Target, a DUF4332 domain-containing protein from Archaea: MSREPREKSPPQVKKRRTYTSLDQDVETIEGIGPAYGSKLRSSGVRVVDDLLRAGSTRRKRRILANEVDVAPSTMLKWVTRADFFRIKGIGAQYSSLLESAGVTTVTDLSSRNPKNLHASLKAINKKKNLVRRIPPYKTVKRWIESADTLSHIIEY

Starting binder, a nanobody: EVQLVESGGGLVQPGGSLRLSCAASGRTSGIDIMAWFRQAPGQEREFVAGINESGDRILYADSVRGRFTNSRDNSKNTLYLQMNSLRAEDTAVYYCAADKFGIINRARVLGVLDYWGQGTLVTVSS

Backbone model:
């Protein structure tokens, strides 16, 4: 018999994690539609944070990719997109904007020059109209600083 | 590298109690979950209990709920399993497992974790 094990207690009165994009449904990740979302939920992966953790190593990604019937390279793309959600203010739209500007990983973001990246995001969005409002320079600088402080979760 | 060492296994009578320990050493920073699994002879390894870093989420297999208590002392990097009201079907090698950036429910469903101990034998026999 398979039943969901009972949780010990709600976390509301303990060390509280700040609400982030990581709490969003995994289908928020570009390329993950309802069919893949259903398979991921069956594998215990419901929110963006679950995907990031379940796909953190090459071995884990191969196993998860097999379960949901995608190539390991596709799973790596999904996990890499999920990794951006660790940065406050970055969700599906802004991660897509960053990707279009050639910034595909958090590590790559941390190495970028804020002025150059901000200009690139403006130019890309003017051309592709990916977001309603481009992030201000101050926000881009904060993203780069945040990316530099984040621990490396993903083994590529 | 994370090393996991189980202890506390042994022979116990039905209805008895036993406490297992699992000491984690090495690069233990970032261990998100720890769990107990067990494997009886001729059986597949099965999930027993899992606990997250803070200890506020604990999951148990249905077969042990109410009899086993999983707990974690982060200051000692040690996982404990208090086993009460033991039954013959609890006889197994018990394994400690740990995962960085893991998910307890996924560990329960799939049994995929990064680090495993060598196991400690628990025998429940009259």
């Amino acid at each position: 018999m398979s039943r969901e094990p009972r949780e010990k207690s709600p976390p509301q009165v303990k060390k509280r994690r700040t609400y982030t994009s990581l709490d969003q449904d995994v289908e928020t990740i570009e390329g993950i539609g309802p069919a893949y979302g259903s398979k991921l939920r069956s594998s215990g992966v419901r929110v963006v944070d679950d995907l990031l953790r379940a796909g953190s190593t090459r071995r884990k990604r191969r196993i998860l990719a097999n379960e949901v019937d995608v190539a390991p390279s596709t799973m790596l793309k999904w996990v890499t997109r999920a990794d951006f959600f660790r940065i406050k203010g970055i969700g599906a739209q802004y991660s897509s904007l960053l990707e279009s500007a050639g910034v595909t990983t958090v590590t790559d973001l941390s190495s970028r020059n804020p002025k150059n990246l901000h200009a690139s995001l403006k130019a890309i969005n003017k051309k592709k109209n990916l977001v309603r409002r481009i992030p201000p320079y101050k926000t881009v600088k904060r993203w780069i600083e945040s990316a530099d402080t984040l621990s490396h979760i993903i083994e590529y | 590298e994370v090393q996991l060492v189980e202890s506390g296994g042994g022979l116990v009578q039905p209805g008895g109690s036993l406490r297992l320990s699992c000491a984690a050493s090495g690069r233990t920073s970032g261990i998100d979950i720890m769990a107990w699994f067990r494997q009886a002879p001729g059986q597949e390894r099965e999930f027993v209990a899992g606990i997250n870093e803070s200890g506020d989420r604990i999951l148990y297999a249905d077969s042990v709920r109410g009899r086993f208590t999983n707990s974690r002392d982060n200051s000692k990097n040690t996982l404990y399993l208090q086993m009460n009201s033991l039954r013959a079907e609890d006889t197994a090698v018990y394994y400690c497992a740990a995962d960085k950036f893991g998910i307890i429910n996924r560990a329960r469903v799939l049994g995929v974790l990064d680090y495993w101990g060598q196991g400690t034998l628990v025998t429940v026999s009259s």

The site is largely helical, including the target's S43, D50, R53, A54, S56, R59, K60, I63 and E67, with G44 and I153 in loops. Initially, the binder's CDR3 loop rests I103 against target D50, R53 and A54, while its R106 hydrogen-bonds to the backbone of target S43 and forms a salt bridge with E67. Binder R57, L59 and D62 meet target E7, P5 and R3, respectively.

All structures and outcomes here are computed, with nothing measured in an assay. Numbering is sequential along each chain, without an antibody scheme. Each design mutates the baseline, the best design so far, and is compared with it.

## Design 1

How is binding affected by G55N?

Prediction: Negatively. Binder G55, in CDR2, has no steady target contact, and the asparagine variant cannot be placed confidently. Contacts do not explain the loss, though the loop may need a backbone shape that glycine adopts easily. The baseline stays.

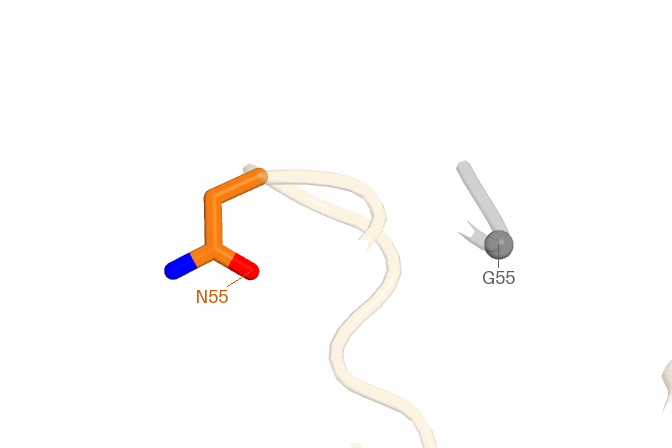
G55N on the earlier pose, old residue gray and new orange, with no target residue (blue in other close-ups) near enough to draw. Dashes in these pictures mark polar contacts in a single prediction; the text counts only contacts that most of the models share.

## Design 2

How would binding shift if the binder took on F101I?

Prediction: It would likely weaken. In CDR3, F101 only brushes target R53, A54 and K60, yet isoleucine leaves the binding arrangement uncertain. Both side chains are hydrophobic, so a flat ring may fit better than a branched chain. F101 stays.

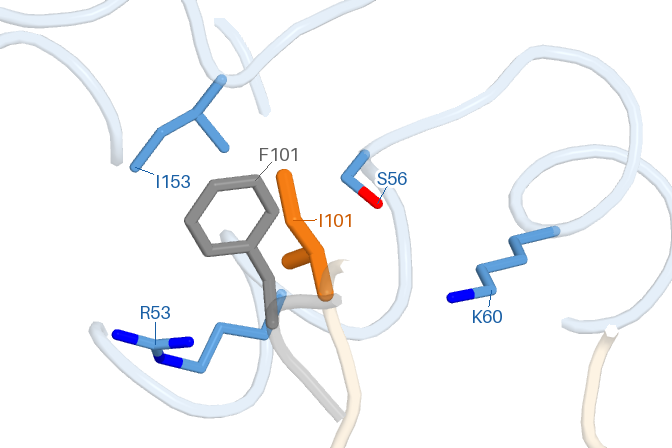
F101I with target R53, S56, K60 and I153.

## Design 3

If I103Y+R106H+R108N were made, would binding suffer?

Prediction: Yes, severely. No reliable complex emerges from these CDR3 mutations. Tyrosine may crowd the place where I103 meets target D50, R53 and A54. Histidine, shorter and mostly neutral, is unlikely to preserve R106's salt bridge with target E67. R108 only grazes target E4, but the effects cannot be separated, and all three are dropped.

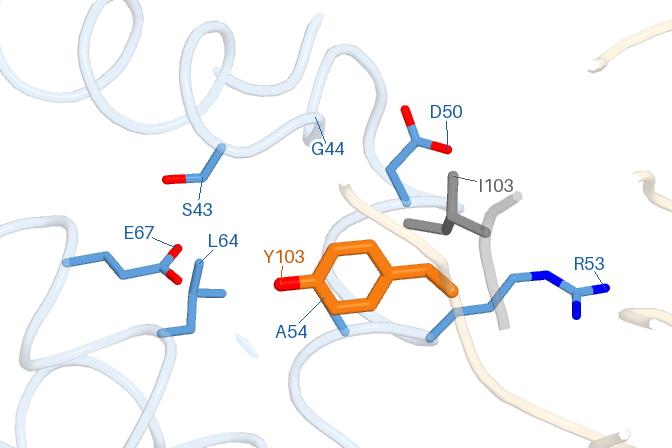
I103Y with nearby target residues, including D50, R53 and A54.

## Design 4

Does R108K do anything to binding at all?

Prediction: Yes, it is expected to weaken it. Lysine keeps the positive charge of binder R108, which hardly reaches target E4, yet the variant has no dependable placement. So faint a contact does not explain the result. The baseline stands.

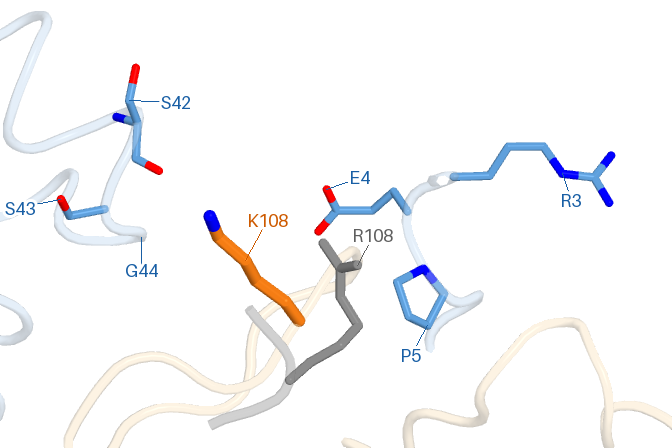
R108K on the earlier pose, with target residues including R3, E4 and S43.

## Design 5

Does the D32N+I58T+V112T variant bind less well than the baseline?

Prediction: Yes, far less well. Binder D32 in CDR1 and V112 in CDR3 have no steady contacts here, and I58 in CDR2 only skims target R6, E7 and K8. Removing a negative charge and making two hydrophobic positions polar leaves the pose unresolved. These contacts identify no culprit, and the set is discarded.

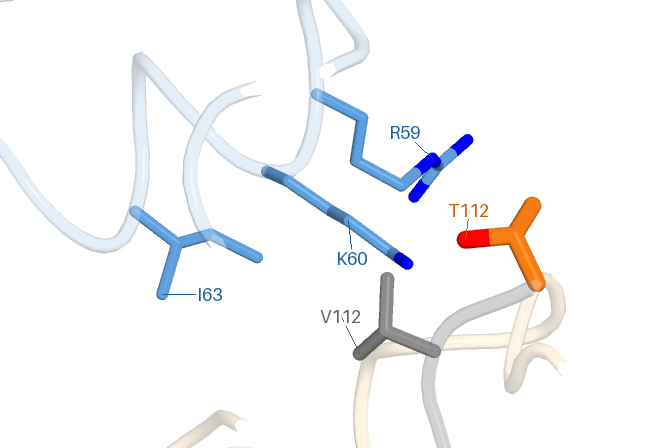
V112T with target R59, K60 and I63.

## Design 6

Does R106S+V112Y give the target a stronger partner?

Prediction: No, a much weaker one. Serine cannot reproduce R106's salt bridge to target E67 and is probably too short to reach the S43 backbone. Tyrosine adds bulk where V112 has no steady contact. Either could account for the lack of a convincing pose, and neither is kept.

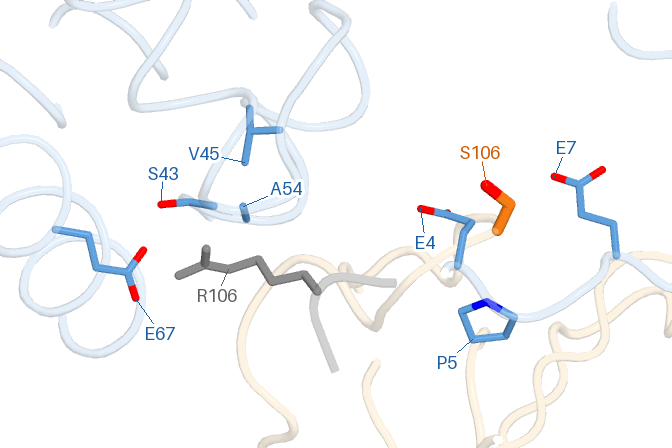
R106S on the earlier pose, with target residues including S43 and E67.

## Design 7

How is binding affected by K100R+F101Y+N105E?

Prediction: Positively, by a large margin. The pose shifts, and binder position 100 goes from grazing target K60 to making a backbone hydrogen bond with it. Y101 settles against target I153, whereas phenylalanine only brushed R53, A54 and K60. Position 105 loses its faint contact with target E4 and G44.

Better seating of CDR3 may explain the gain, though no single mutation can take the credit. All three enter the baseline.

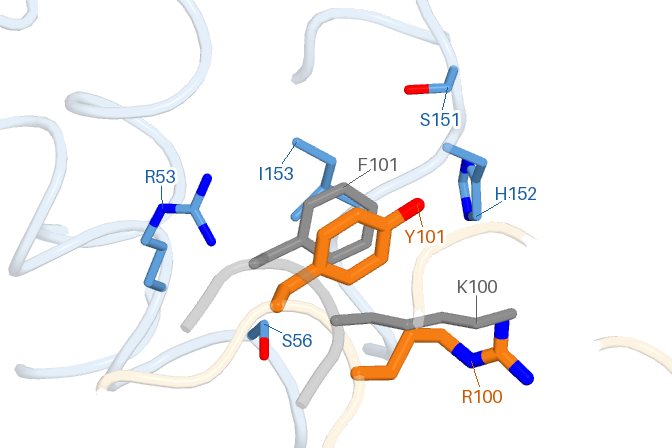
F101Y and K100R with target R53, S56, S151, H152 and I153.

## Design 8

How would binding shift with R106A+V112T?

Prediction: It would likely weaken sharply. Alanine loses R106's bonds to target S43 and E67. Binder V112, which now lies against target R59 and I63, keeps only I63 as threonine. The pose moves, and the bond from binder R100 to target K60 disappears. New packing by binder E105, V109 and L110 apparently cannot compensate, so the baseline stays.

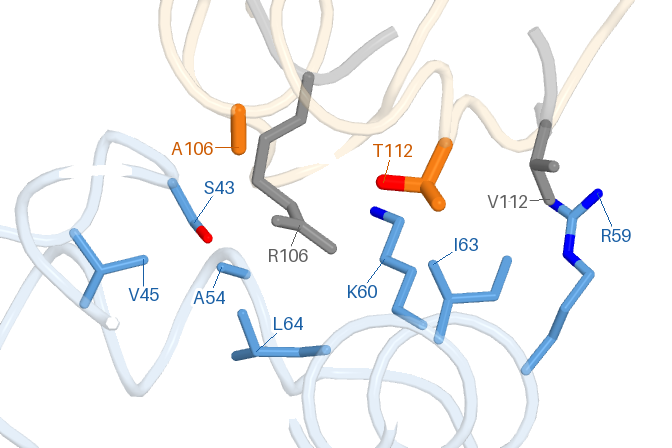
R106A+V112T with target residues including S43, A54, R59 and I63.

## Design 9

If Y101F+G102S were made, would binding suffer?

Prediction: Yes, it would probably suffer. In a shifted pose, binder F101 still meets target I153 and adds backbone hydrogen bonds to S56 and K60. Serine at 102, like glycine, only skims target R53 and K60. The contacts do not explain the decline, although losing glycine's flexibility might. The pair is dropped.

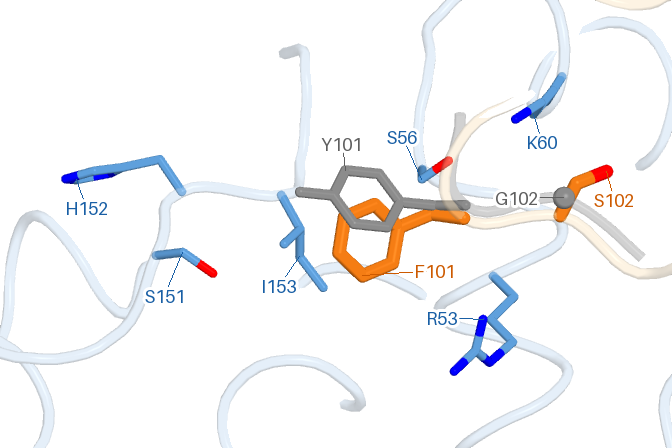
Y101F+G102S with target residues including R53, S56, K60 and I153.

## Design 10

Does R108A do anything to binding?

Prediction: Yes, it is expected to strengthen it. Neither residue holds a steady target contact, so the effect appears indirect. Binder Y101 gains backbone hydrogen bonds to target S56 and K60, while R100 loses its own to K60. A small, neutral side chain may let CDR3 settle more comfortably. R108A joins the baseline.

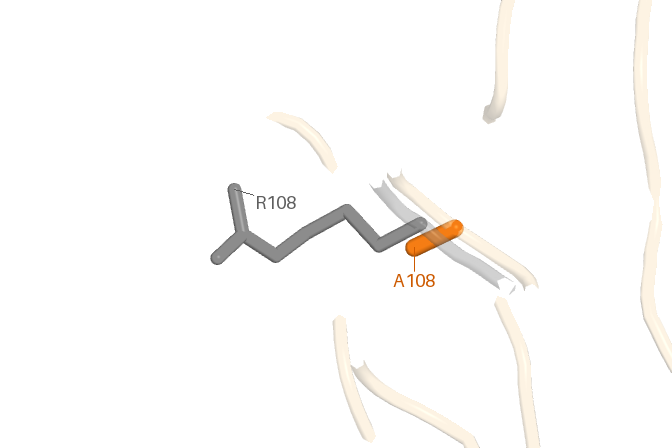
R108A, with no target residue close enough to draw.

## Design 11

Does the D32N+V112I+D114P variant bind less well than the baseline?

Prediction: Yes, far less well. In the baseline, binder D32 and D114 form salt bridges with target R53 and K60, respectively, and both charges are removed. Proline also constrains CDR3, and isoleucine enlarges the side chain facing target R59 and I63. With no trustworthy pose, lost charge pairing is only a plausible cause. Nothing carries forward.

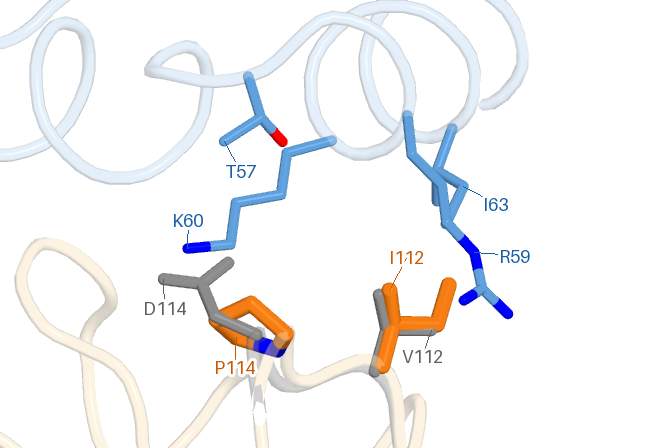
V112I and D114P on the earlier pose, with target T57, R59, K60 and I63.

## Design 12

Does D32N+D99A+Y101F give the target a stronger partner?

Prediction: No, a much weaker one. The binder gives up the charges that pair D32 with target R53 and D99 with target K60, and its placement becomes uncertain. Y101F preserves the ring that meets target I153, so the acids are the likelier explanation, though neither is tested alone. The baseline holds.

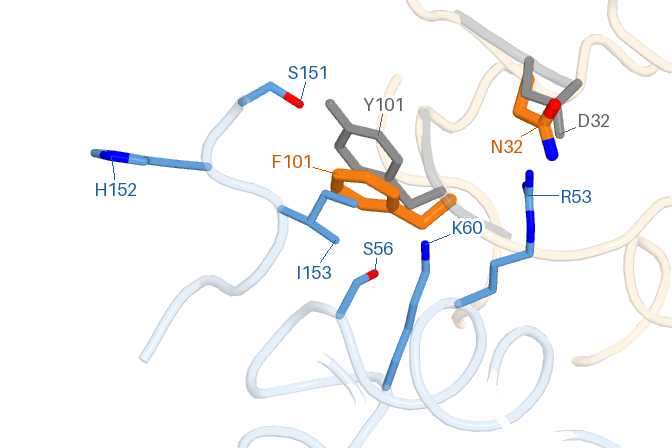
Y101F and D32N on the earlier pose, with target residues including R53, K60 and I153.

## Design 13

How is binding affected by I103W+V112P+D114N?

Prediction: Very negatively. Tryptophan may be too large where I103 meets target D50 and R53. Proline restricts the backbone where V112 meets target R59 and I63, and asparagine removes the charge paired with target K60. No clear complex forms in the model to distinguish these effects, and the set is rejected.

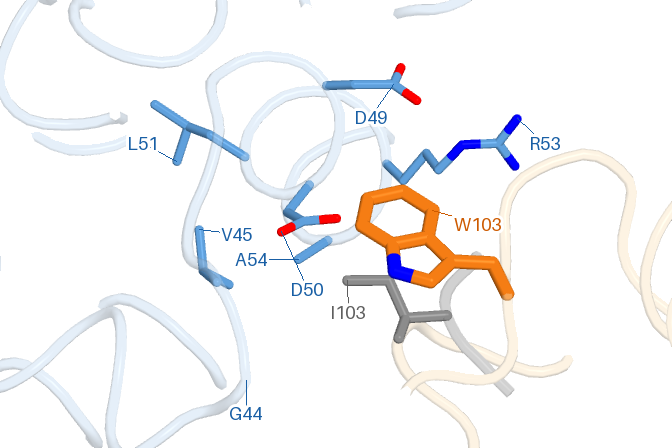
I103W on the earlier pose, with target residues including D50, R53 and A54.

## Design 14

How would binding shift if the binder took on Y101F+E105P+R106E?

Prediction: It would likely weaken greatly. R106E turns the salt-bridge partner of target E67 into a like charge, inviting repulsion. Binder E105 has no steady contact, but proline could distort the loop, while Y101F removes a hydroxyl from the ring beside target I153. The variant finds no reliable pose and is set aside.

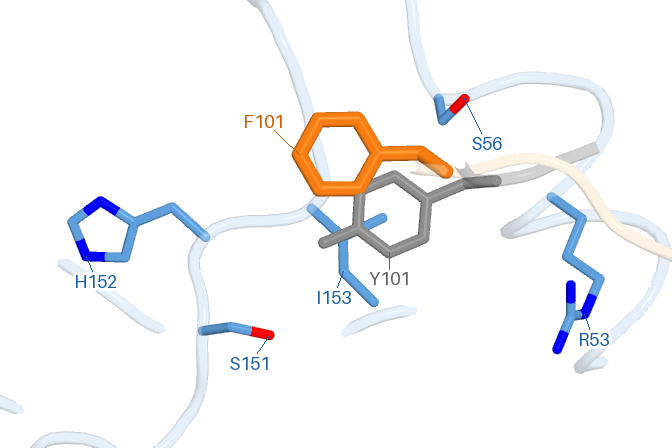
Y101F on the earlier pose, with target residues including R53, S56 and I153.

## Design 15

If Y101F+E105N were made, would binding suffer?

Prediction: No, it would probably improve greatly. Binder F101 keeps the backbone hydrogen bonds to target S56 and K60 and the packing against I153, so these need no hydroxyl. N105 lightly touches target S43 and A54, where glutamate had no steady contact.

As the pose shifts, binder I103 gains target G44, V112 loses I63, and R106 trades its bonds to S43 and E67 for packing against I63 and E67. Removing an unpaired charge may help, but the mutations are not separated. Both restore starting residues, and both enter the baseline.

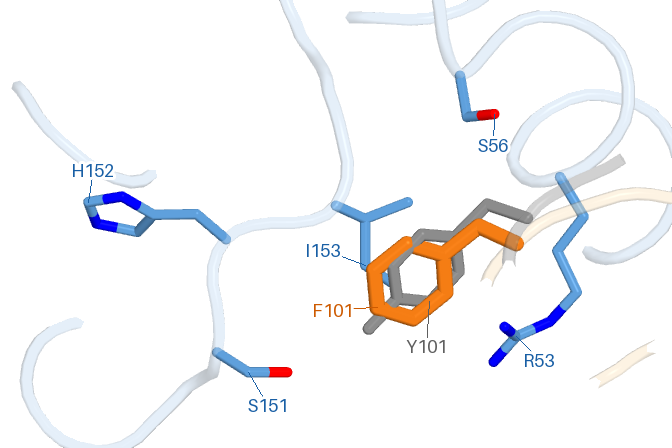
Y101F, with the old binder laid onto the new pose, near target residues including R53, S56 and I153.

## Design 16

Does A108Y do anything to binding at all?

Prediction: Yes, it is expected to weaken it greatly. Alanine makes no steady contact, and tyrosine only grazes target S43, K60, I63 and E67. The binder shifts, and although its I103 gains target R53, F101 loses its bond to S56, I103 leaves G44 and R106 leaves I63. The added bulk seems to unseat the loop. A108 stays.

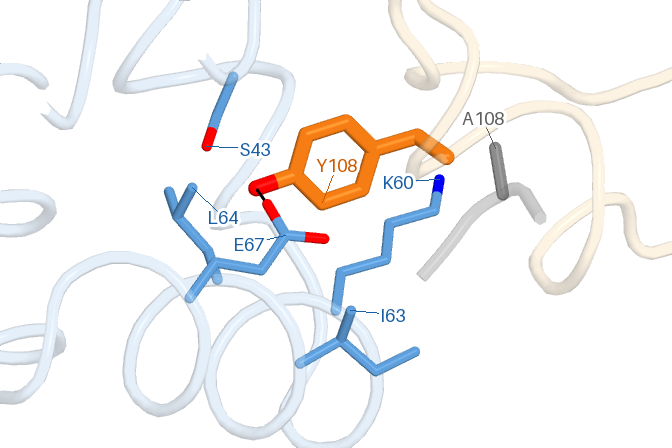
A108Y with target S43, K60, I63, L64 and E67.

## Design 17

Does the G55T+V112F variant bind less well than the baseline?

Prediction: Yes, far less well. Binder F112 adds target I63 to valine's contact with R59, and T55 brushes R53. In the shifted pose, binder S54 and R57 hydrogen-bond to target R53 and the G44 backbone, respectively, and F101 reaches L52. However, F101 loses its bond to target S56 and I103 leaves G44, suggesting that CDR3's seating matters more than added contacts. Neither mutation is kept.

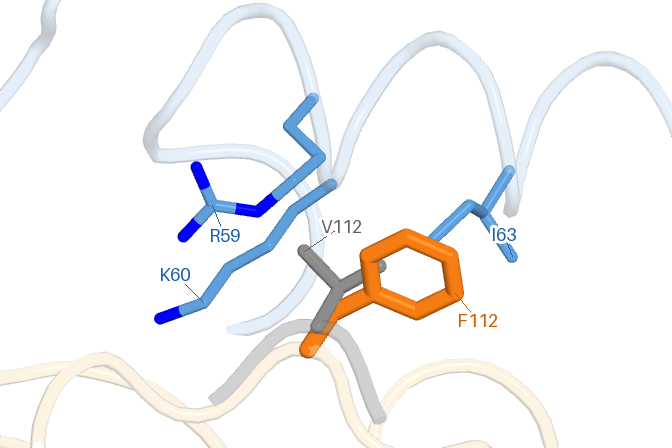
V112F with target R59, K60 and I63.

## What the target wants

The best overall is design 15: EVQLVESGGGLVQPGGSLRLSCAASGRTSGIDIMAWFRQAPGQEREFVAGINESGDRILYADSVRGRFTNSRDNSKNTLYLQMNSLRAEDTAVYYCAADRFGIINRAAVLGVLDYWGQGTLVTVSS

It differs from the start only by K100R+R108A, yet is predicted to bind far better, with a confidently modelled interface.

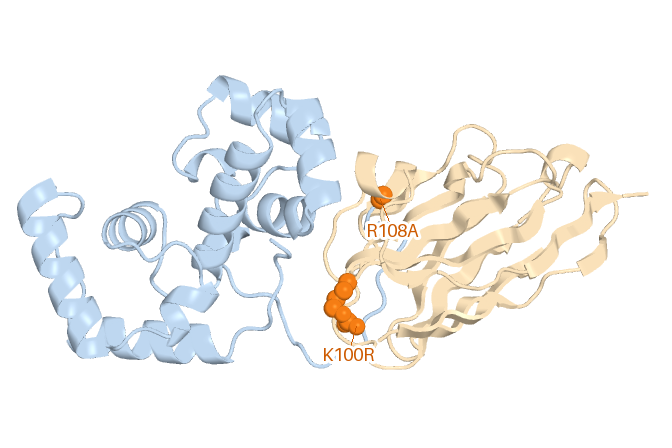
The final complex, target pale blue and binder pale orange, with side chains that differ from the start as orange spheres.

The predictions favor an interface carried by CDR3 with help from CDR1. Acidic side chains at binder positions 32 and 99 pair with target R53 and K60. An aromatic residue at 101 lies against target I153 and makes backbone hydrogen bonds to S56 and K60. Modestly sized hydrophobic residues supply further packing: binder I103 on target G44 and A54, A107 on I63, and V112 on R59. The long arginine at 106 rests against target I63 and E67.

They also favor a small alanine at binder position 108, glycine at 55 and probably 102, and retaining D114 and R100, although the evidence for the last three comes only from combined mutations. They argue against neutralizing the interface acids, shortening R106 or reversing its charge, introducing proline into CDR3, and placing large rings at 103, 108 or 112. Of these cautions, only the ring at 108 is tested alone.